The binder covered a patch of the GRAM domain of human TBC1 domain family member 9 made up of β-strands, their flanking loops and a little helix. Hydrophobic side chains and an accessible stretch of strand backbone lay there among polar and charged residues.

Target sequence: ERYRALFRLPKDEKLDGHTDCTLWTPFNKMHILGQMFVSTNYICFTSKEENLCSLIIPLREVTIVEKAD

The starting binder, a 125-residue nanobody: QVQLQESGGGLVQPGGSLRLSCAASGFTFSDYGMSWVRQAPGEGREWVSYIFPRIDTTYYADSVKGRFTIARDNVKNTLYLLMDSLKSDDTAVYYCARGYGPYFYSRHENSYDVWGQGTQVTVSS

Computed backbone of the complex, before any changes:
Amino acid sequence: ERYRALFRLPKDEKLDGHTDCTLWTPFNKMHILGQMFVSTNYICFTSKEENLCSLIIPLREVTIVEKAD
Amino acid sequence: QVQLQESGGGLVQPGGSLRLSCAASGFTFSDYGMSWVRQAPGEGREWVSYIFPRIDTTYYADSVKGRFTIARDNVKNTLYLLMDSLKSDDTAVYYCARGYGPYFYSRHENSYDVWGQGTQVTVSS
């Protein structure tokens, strides 16, 4: 499946959903257009610009989710 | 203090192999993704490879894919670059660089906050 290959995830990982979004990276002050993916065990992001950046977060390591403002 | 120190560079013939090492100190190595970045004479920096600290995912520039292997040893706090099938175009100073945290990968040099001094790799007949 494209999702598992894109992030090199285990073959039994199943995609739950995805959405277009913008990633804010305060350490280099960038707003990066891309897509966020949520699957059984991972939250992932990849930039629309090919190979610019990616984010791969194991859900078991997520402790807090907050709205920023 | 936070420090990265590369070693293992040298002169090698085309088709040869080298293993670069990067010793990390002053921070929790297993909390950071790491990259190798190279700079050829008279050129800008070129991102080469990235490895996440705790998941089995690596990335490579197209120019080195299939020839280079990035690896890390979180017990020894050491990052490696195994270079095979070296070509003259691989001649450069090779730097290791520390990323921002355990989850974020980027090719932009401004996404790395700690850099080593570099080690010279020269591929020449």
């Amino acid at each position: 499946e494209r999702y598992r290959a894109l992030f090199r995830l285990p073959k039994d990982e199943k995609l739950d959903g995805h959405t277009d979004c913008t990633l804010w990276t305060p350490f280099n002050k960038m707003h990066i257009l891309g897509q966020m993916f949520v699957s059984t065990n991972y939250i992932c992001f990849t930039s629309k610009e090919e190979n610019l950046c990616s984010l791969i977060i194991p859900l078991r390591e997520v402790t807090i989710v907050e709205k920023a403002d | 203090q936070v420090q990265l120190q590369e070693s293992g560079g040298g002169l090698v013939q085309p088709g040869g192999s080298l293993r670069l090492s990067c010793a990390a100190s002053g921070f929790t190595f297993s909390d950071y993704g790491m990259s190798w970045v190279r700079q050829a004479p008279g050129e800008g920096r070129e991102w080469v490879s990235y490895i996440f600290p705790r998941i089995d995912t690596t990335y490579y520039a197209d120019s080195v894919k299939g020839r280079f292997t990035i690896a890390r040893d979180n017990v020894k706090n050491t990052l490696y670059l195994l270079m095979d099938s070296l070509k003259s175009d691989d001649t450069a100073v090779y730097y290791c660089a520390r990323g921002y945290g355990p989850y974020f990968y980027s090719r932009h040099e401004n996404s790395y906050d700690v850099w080593g001094q570099g080690t010279q790799v020269t591929v020449s007949s």

Numbering is sequential along each chain and follows no antibody scheme. Structures and binding effects alike came from computation, without any measurement. At the start, the binder's CDR3 paired its backbone with target Ser54 and Ile56, while CDR2 leaned on that same isoleucine.

The first variant carried Phe104Leu in CDR3, where the ring had packed against target Leu23, Thr25, Phe27, Cys53 and Leu55. With this substitution, binding was predicted to be comparable. Leucine kept only Cys53 and Leu55, suggesting that a smaller hydrophobic side chain sufficed. The starting design remained the running best.

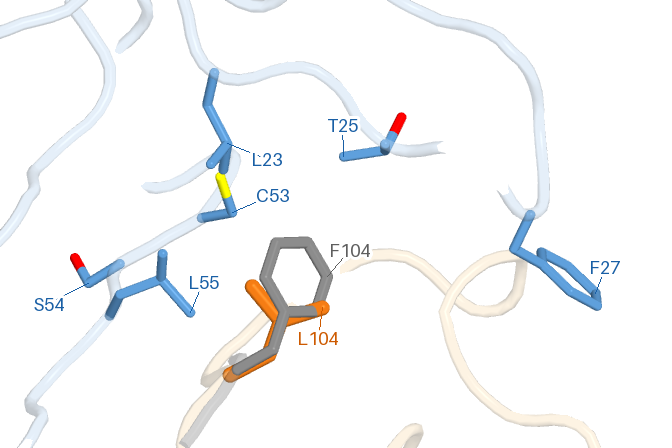
Phe104Leu, with the old side chain gray, the new one orange, and target Leu23, Thr25, Phe27, Cys53, Ser54 and Leu55 blue. Only one of the repeated predictions is pictured each time, with dashes for its possible hydrogen bonds; only those that persist from model to model count as bonds in the text.

Thr57Glu changed a CDR2 residue that had grazed target Phe7 and Arg8. Compared with the running best, the variant showed a loss of predicted affinity and was dropped. It could not be placed reliably on the target, so its contacts offered no explanation.

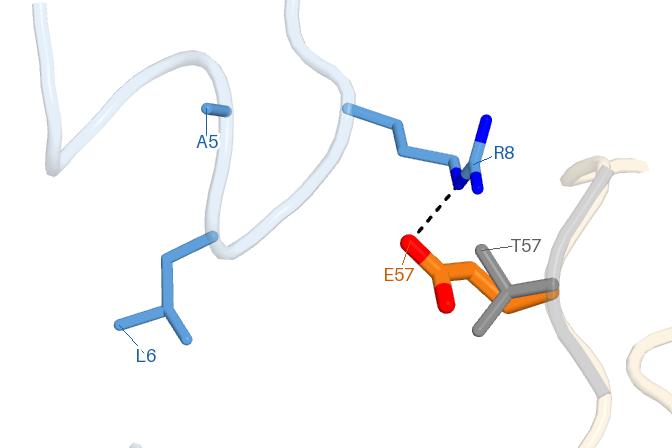
Thr57Glu near target Ala5, Leu6 and Arg8, with the old binder laid onto the new pose.

Next door, Thr58Asp replaced a threonine that only just reached target Arg8. Engineered into the running best, it preserved modelled binding. Aspartate made a salt bridge and a backbone hydrogen bond with Arg8, but binder Asp62 came close to target Glu50, and their repulsion may have offset the benefit. The variant was not kept.

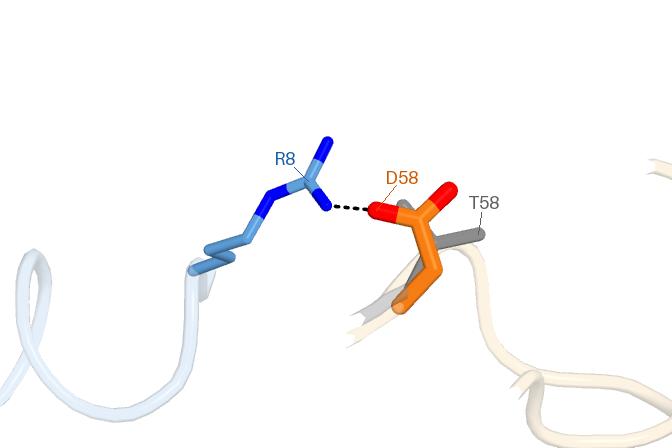
Thr58Asp beside target Arg8.

Thr57Glu+Ser106Met altered the threonine near target Phe7 and Arg8 along with a CDR3 serine that had brushed target Leu52 and Cys53. The computed effect on binding was favorable, and this became the running best. Methionine packed against target Ile32, Leu52 and Cys53, while glutamate lay against target Phe7, Arg8 and Ile56 and formed a salt bridge with the arginine. Binder Arg54 lost its salt bridge to target Glu61. Since Thr57Glu alone had hurt, methionine probably made the difference by covering hydrophobic surface beyond serine's reach.

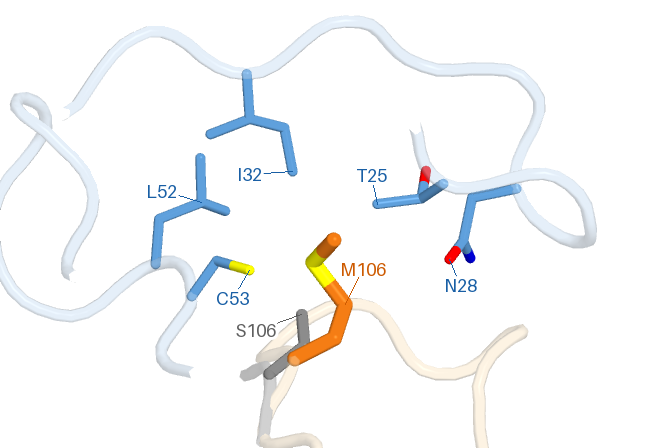
Ser106Met among target Thr25, Asn28, Ile32, Leu52 and Cys53.

Ser111Thr added a methyl group to a CDR3 residue hydrogen-bonded to target Asn28. Here predicted binding improved, and the substitution was carried forward. Threonine made only glancing contact with Asn28, while binder Arg54 regained its salt bridge to target Glu61. The local contacts did not explain the gain.

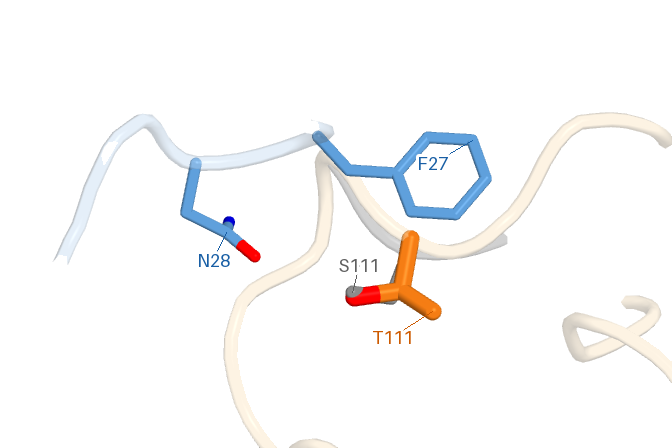
Ser111Thr beside target Phe27 and Asn28.

His108Asn removed a CDR3 ring that had rested on target Met30 and Leu52. After this substitution, the binder showed a large loss in expected affinity relative to the running best. No dependable pose emerged, and histidine stayed. Asparagine was probably too small and polar to cover those hydrophobic side chains.

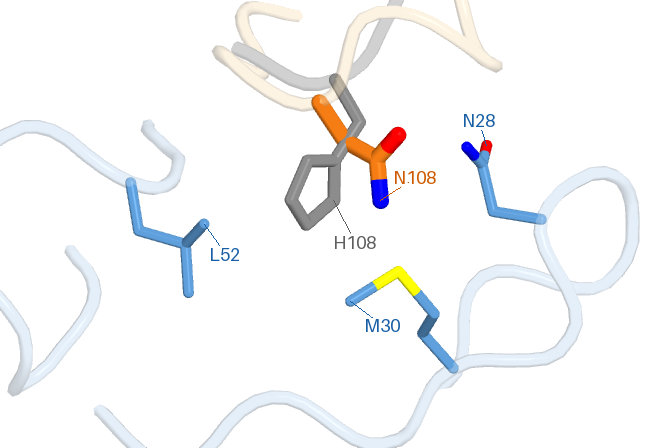
His108Asn with target Asn28, Met30 and Leu52.

Met106Ala shortened the side chain lying against target Asn28, Ile32, Leu52 and Cys53. With alanine there, binding was predicted to be far poorer, and the binder's placement became uncertain. A lone methyl group presumably could not fill the space occupied by methionine, which was retained.

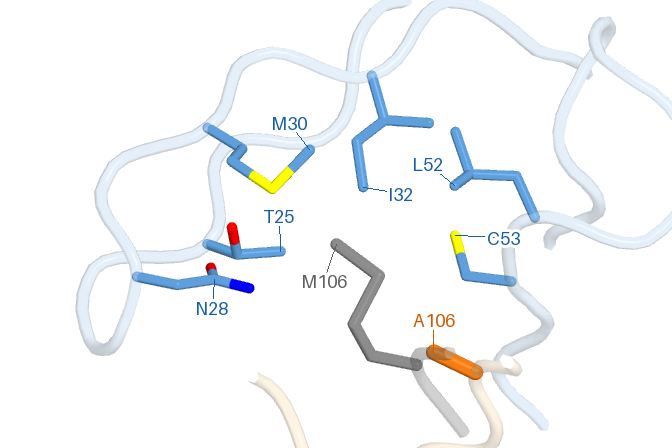
Met106Ala among target Thr25, Asn28, Met30, Ile32, Leu52 and Cys53.

Tyr105Asn+Met106Ser replaced the same methionine and its neighbor, a tyrosine that had lain along target Asn51 through Ser54 and hydrogen-bonded to the backbone at both ends of that stretch. Against the running best, the variant showed a steep fall in computed affinity and was discarded. It had no convincing pose. Losing so much packing surface was a likely cause, although this pair alone could not apportion the blame.

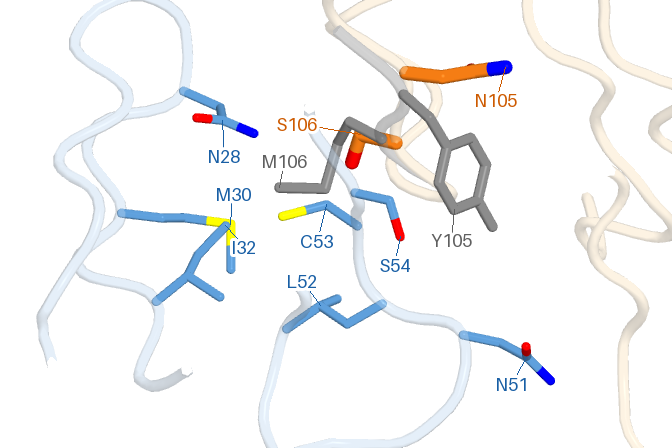
Tyr105Asn+Met106Ser with target Asn28, Met30, Ile32, Asn51, Leu52, Cys53 and Ser54.

Thr58Asp+Phe104Leu combined two earlier substitutions, at a threonine still skimming target Arg8 and a phenylalanine now contacting target Thr25, Cys53 and Leu55. Built into the running best, they slightly tightened modelled binding, and both were kept. Aspartate formed a salt bridge with Arg8, and leucine settled against target Phe27 and Leu55. Each had been neutral in the starting design, so the small gain may have depended on their pairing or on the intervening changes.

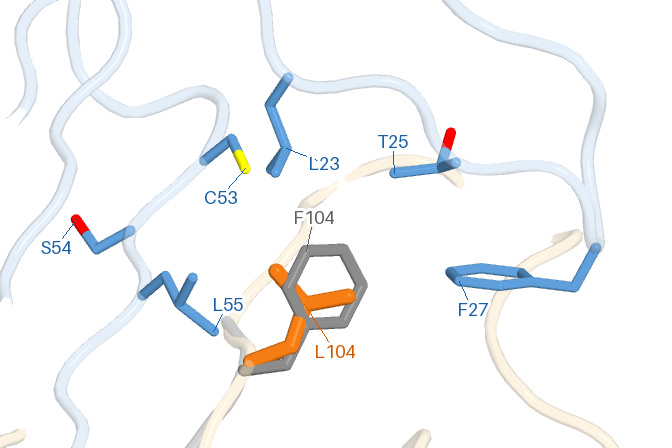
Phe104Leu among target Leu23, Thr25, Phe27, Cys53, Ser54 and Leu55.

Pro53Gly changed a CDR2 residue with no lasting contact to the target. Its predicted effect on binding was slightly favorable, and it joined the running best. Glycine made no steady contact either. A more flexible loop may have settled more easily, but the contacts gave no clear reason.

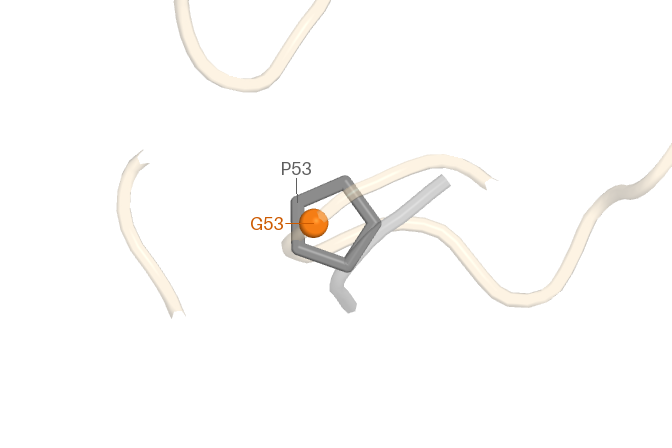
Pro53Gly, with no target residue close enough to be drawn.

Met106Ser was then made alone, with the methionine now resting on target Thr25 and Ile32. In this case computed binding worsened sharply, and methionine stayed. Serine hydrogen-bonded to the backbone of target Leu52, apparently a poor exchange for the lost packing. As with alanine, the result pointed to a need for hydrophobic bulk.

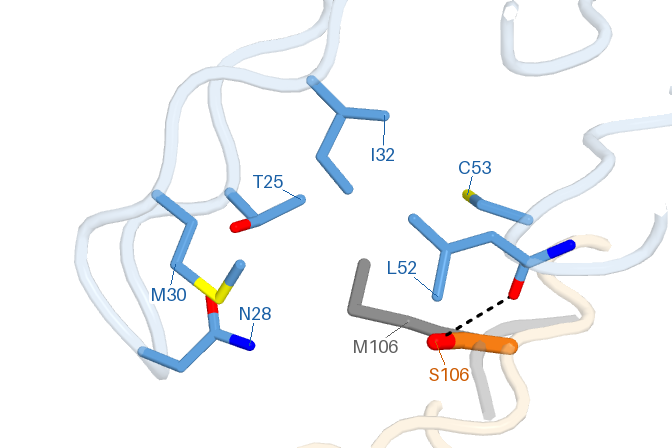
Met106Ser among target Thr25, Asn28, Met30, Ile32, Leu52 and Cys53.

Tyr105Phe took the hydroxyl from a residue that had hydrogen-bonded to target Asn51 and covered target Leu52, Cys53 and Ser54. Afterward, predicted affinity was on a par with the running best, which stood unchanged. Phenylalanine packed along Asn51 through Ser54 and kept the backbone pairing with Ser54, so the hydroxyl seemed dispensable.

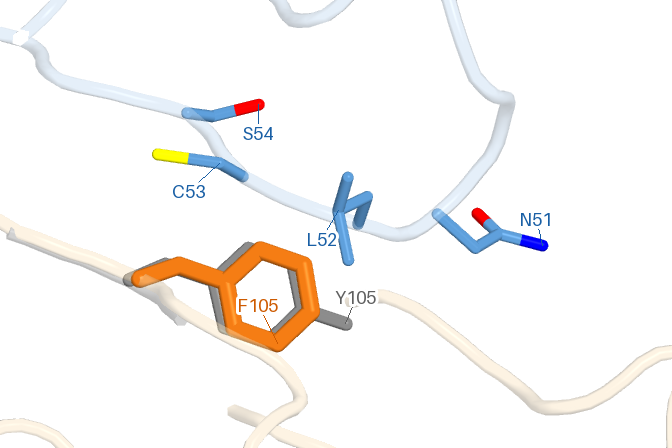
Tyr105Phe along target Asn51, Leu52, Cys53 and Ser54.

Tyr100Ile replaced a CDR3 ring that had leaned on target Phe27. With this substitution, binding was expected to be poorer, and tyrosine was retained. Isoleucine still touched Phe27, but a branched aliphatic group may have matched that ring less well than another aromatic did. Hydrogen bonds also shifted elsewhere, so the cause need not have been purely local.

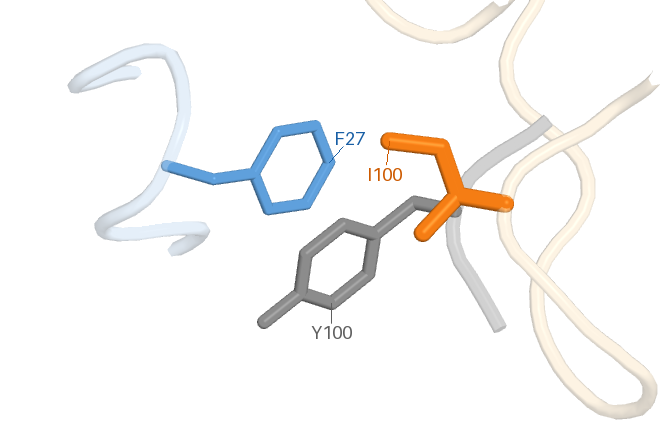
Tyr100Ile beside target Phe27.

Glu57Thr+Tyr105Phe reverted the glutamate that had contacted target Arg8 and Ile56, and again removed the hydroxyl near target Asn51. Compared with the running best, the variant lost modelled affinity and was set aside. Phenylalanine packed as before. Threonine hydrogen-bonded to the backbone of target Phe7, but neither it nor binder Asp58 formed a salt bridge with Arg8. Because Tyr105Phe alone had been neutral, the reversion was the likelier cause: glutamate, harmful in the starting design, appeared useful in this setting.

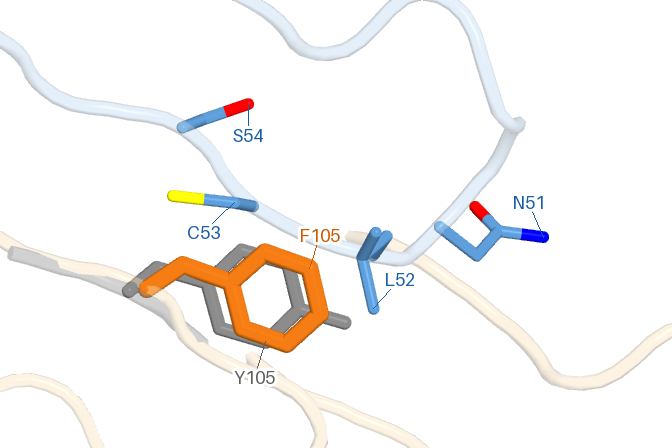
Tyr105Phe in the paired variant, with target Asn51, Leu52, Cys53 and Ser54.

Tyr103Glu changed a CDR3 residue that had paired with the backbone of target Ile56, packed against target Ile56, Ile57, Pro58 and Glu61, and hydrogen-bonded to that glutamate. The computed effect on binding was strongly unfavorable, with no trustworthy pose, and tyrosine stayed. The substitution probably both stripped away ring packing and brought a negative charge toward Glu61.

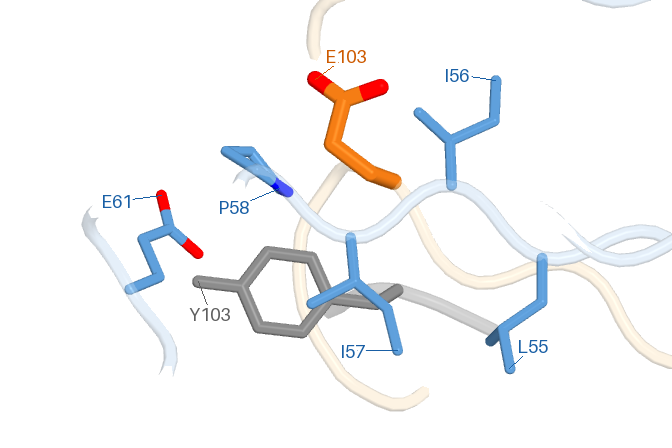
Tyr103Glu with target Leu55, Ile56, Ile57, Pro58 and Glu61.

Tyr105Thr put a small, β-branched residue in place of the ring along target Asn51 through Ser54. Here predicted binding worsened, and the variant was not kept. Threonine held only the backbone pairing with Ser54. Given that phenylalanine had been tolerated, the missing ring was the likely reason.

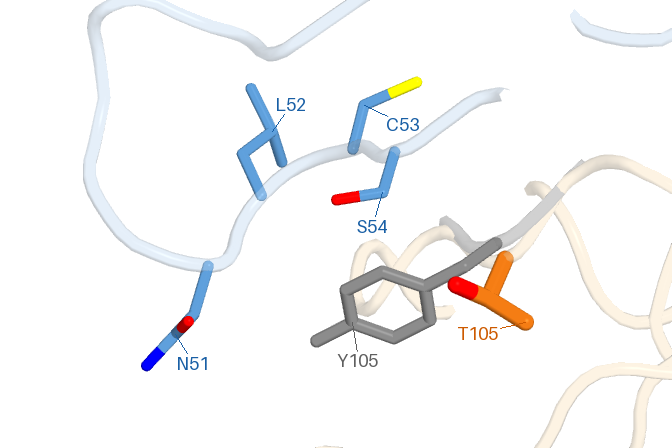
Tyr105Thr along target Asn51, Leu52, Cys53 and Ser54.

The overall best design carried Pro53Gly+Thr57Glu+Thr58Asp+Phe104Leu+Ser106Met+Ser111Thr. It was predicted to bind far better than the starting nanobody, with moderate confidence in the modelled interface.

Its sequence: QVQLQESGGGLVQPGGSLRLSCAASGFTFSDYGMSWVRQAPGEGREWVSYIFGRIDEDYYADSVKGRFTIARDNVKNTLYLLMDSLKSDDTAVYYCARGYGPYLYMRHENTYDVWGQGTQVTVSS

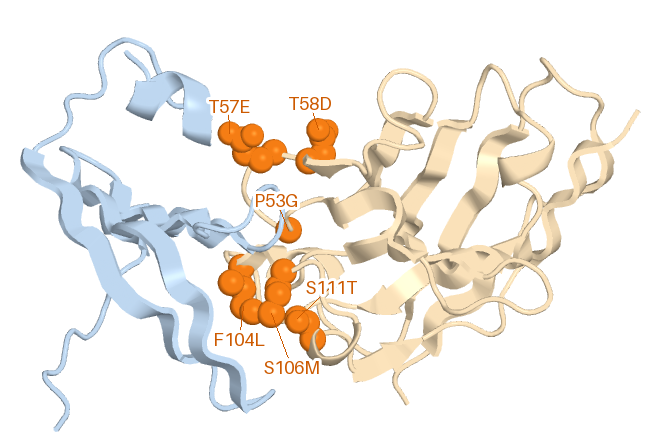
The whole final complex, with the target pale blue, the binder pale orange and the side chains that differ from the start as orange spheres.

Against this target, the predictions favored a CDR3 that paired its backbone with target Ser54 and Ile56 and covered the surrounding surface with large side chains. On the binder, that meant tyrosine at 103, tyrosine or phenylalanine at 105, methionine at 106 reaching target Ile32, histidine at 108 over target Met30 and Leu52, and tyrosine at 100 against target Phe27. Binder position 104 accepted leucine or phenylalanine. Threonine at 111 and, slightly, glycine at 53 were preferred for reasons that remained unclear.

In CDR2, the predictions favored acidic residues facing target Arg8, with qualifications: binder Glu57 appeared helpful only in designs with Met106, and binder Asp58 was part of a small gain only alongside Leu104. The binder changes to avoid were small side chains at 106, glutamate at 103, asparagine at 108 and, less severely, loss of the aromatic ring at 100 or 105.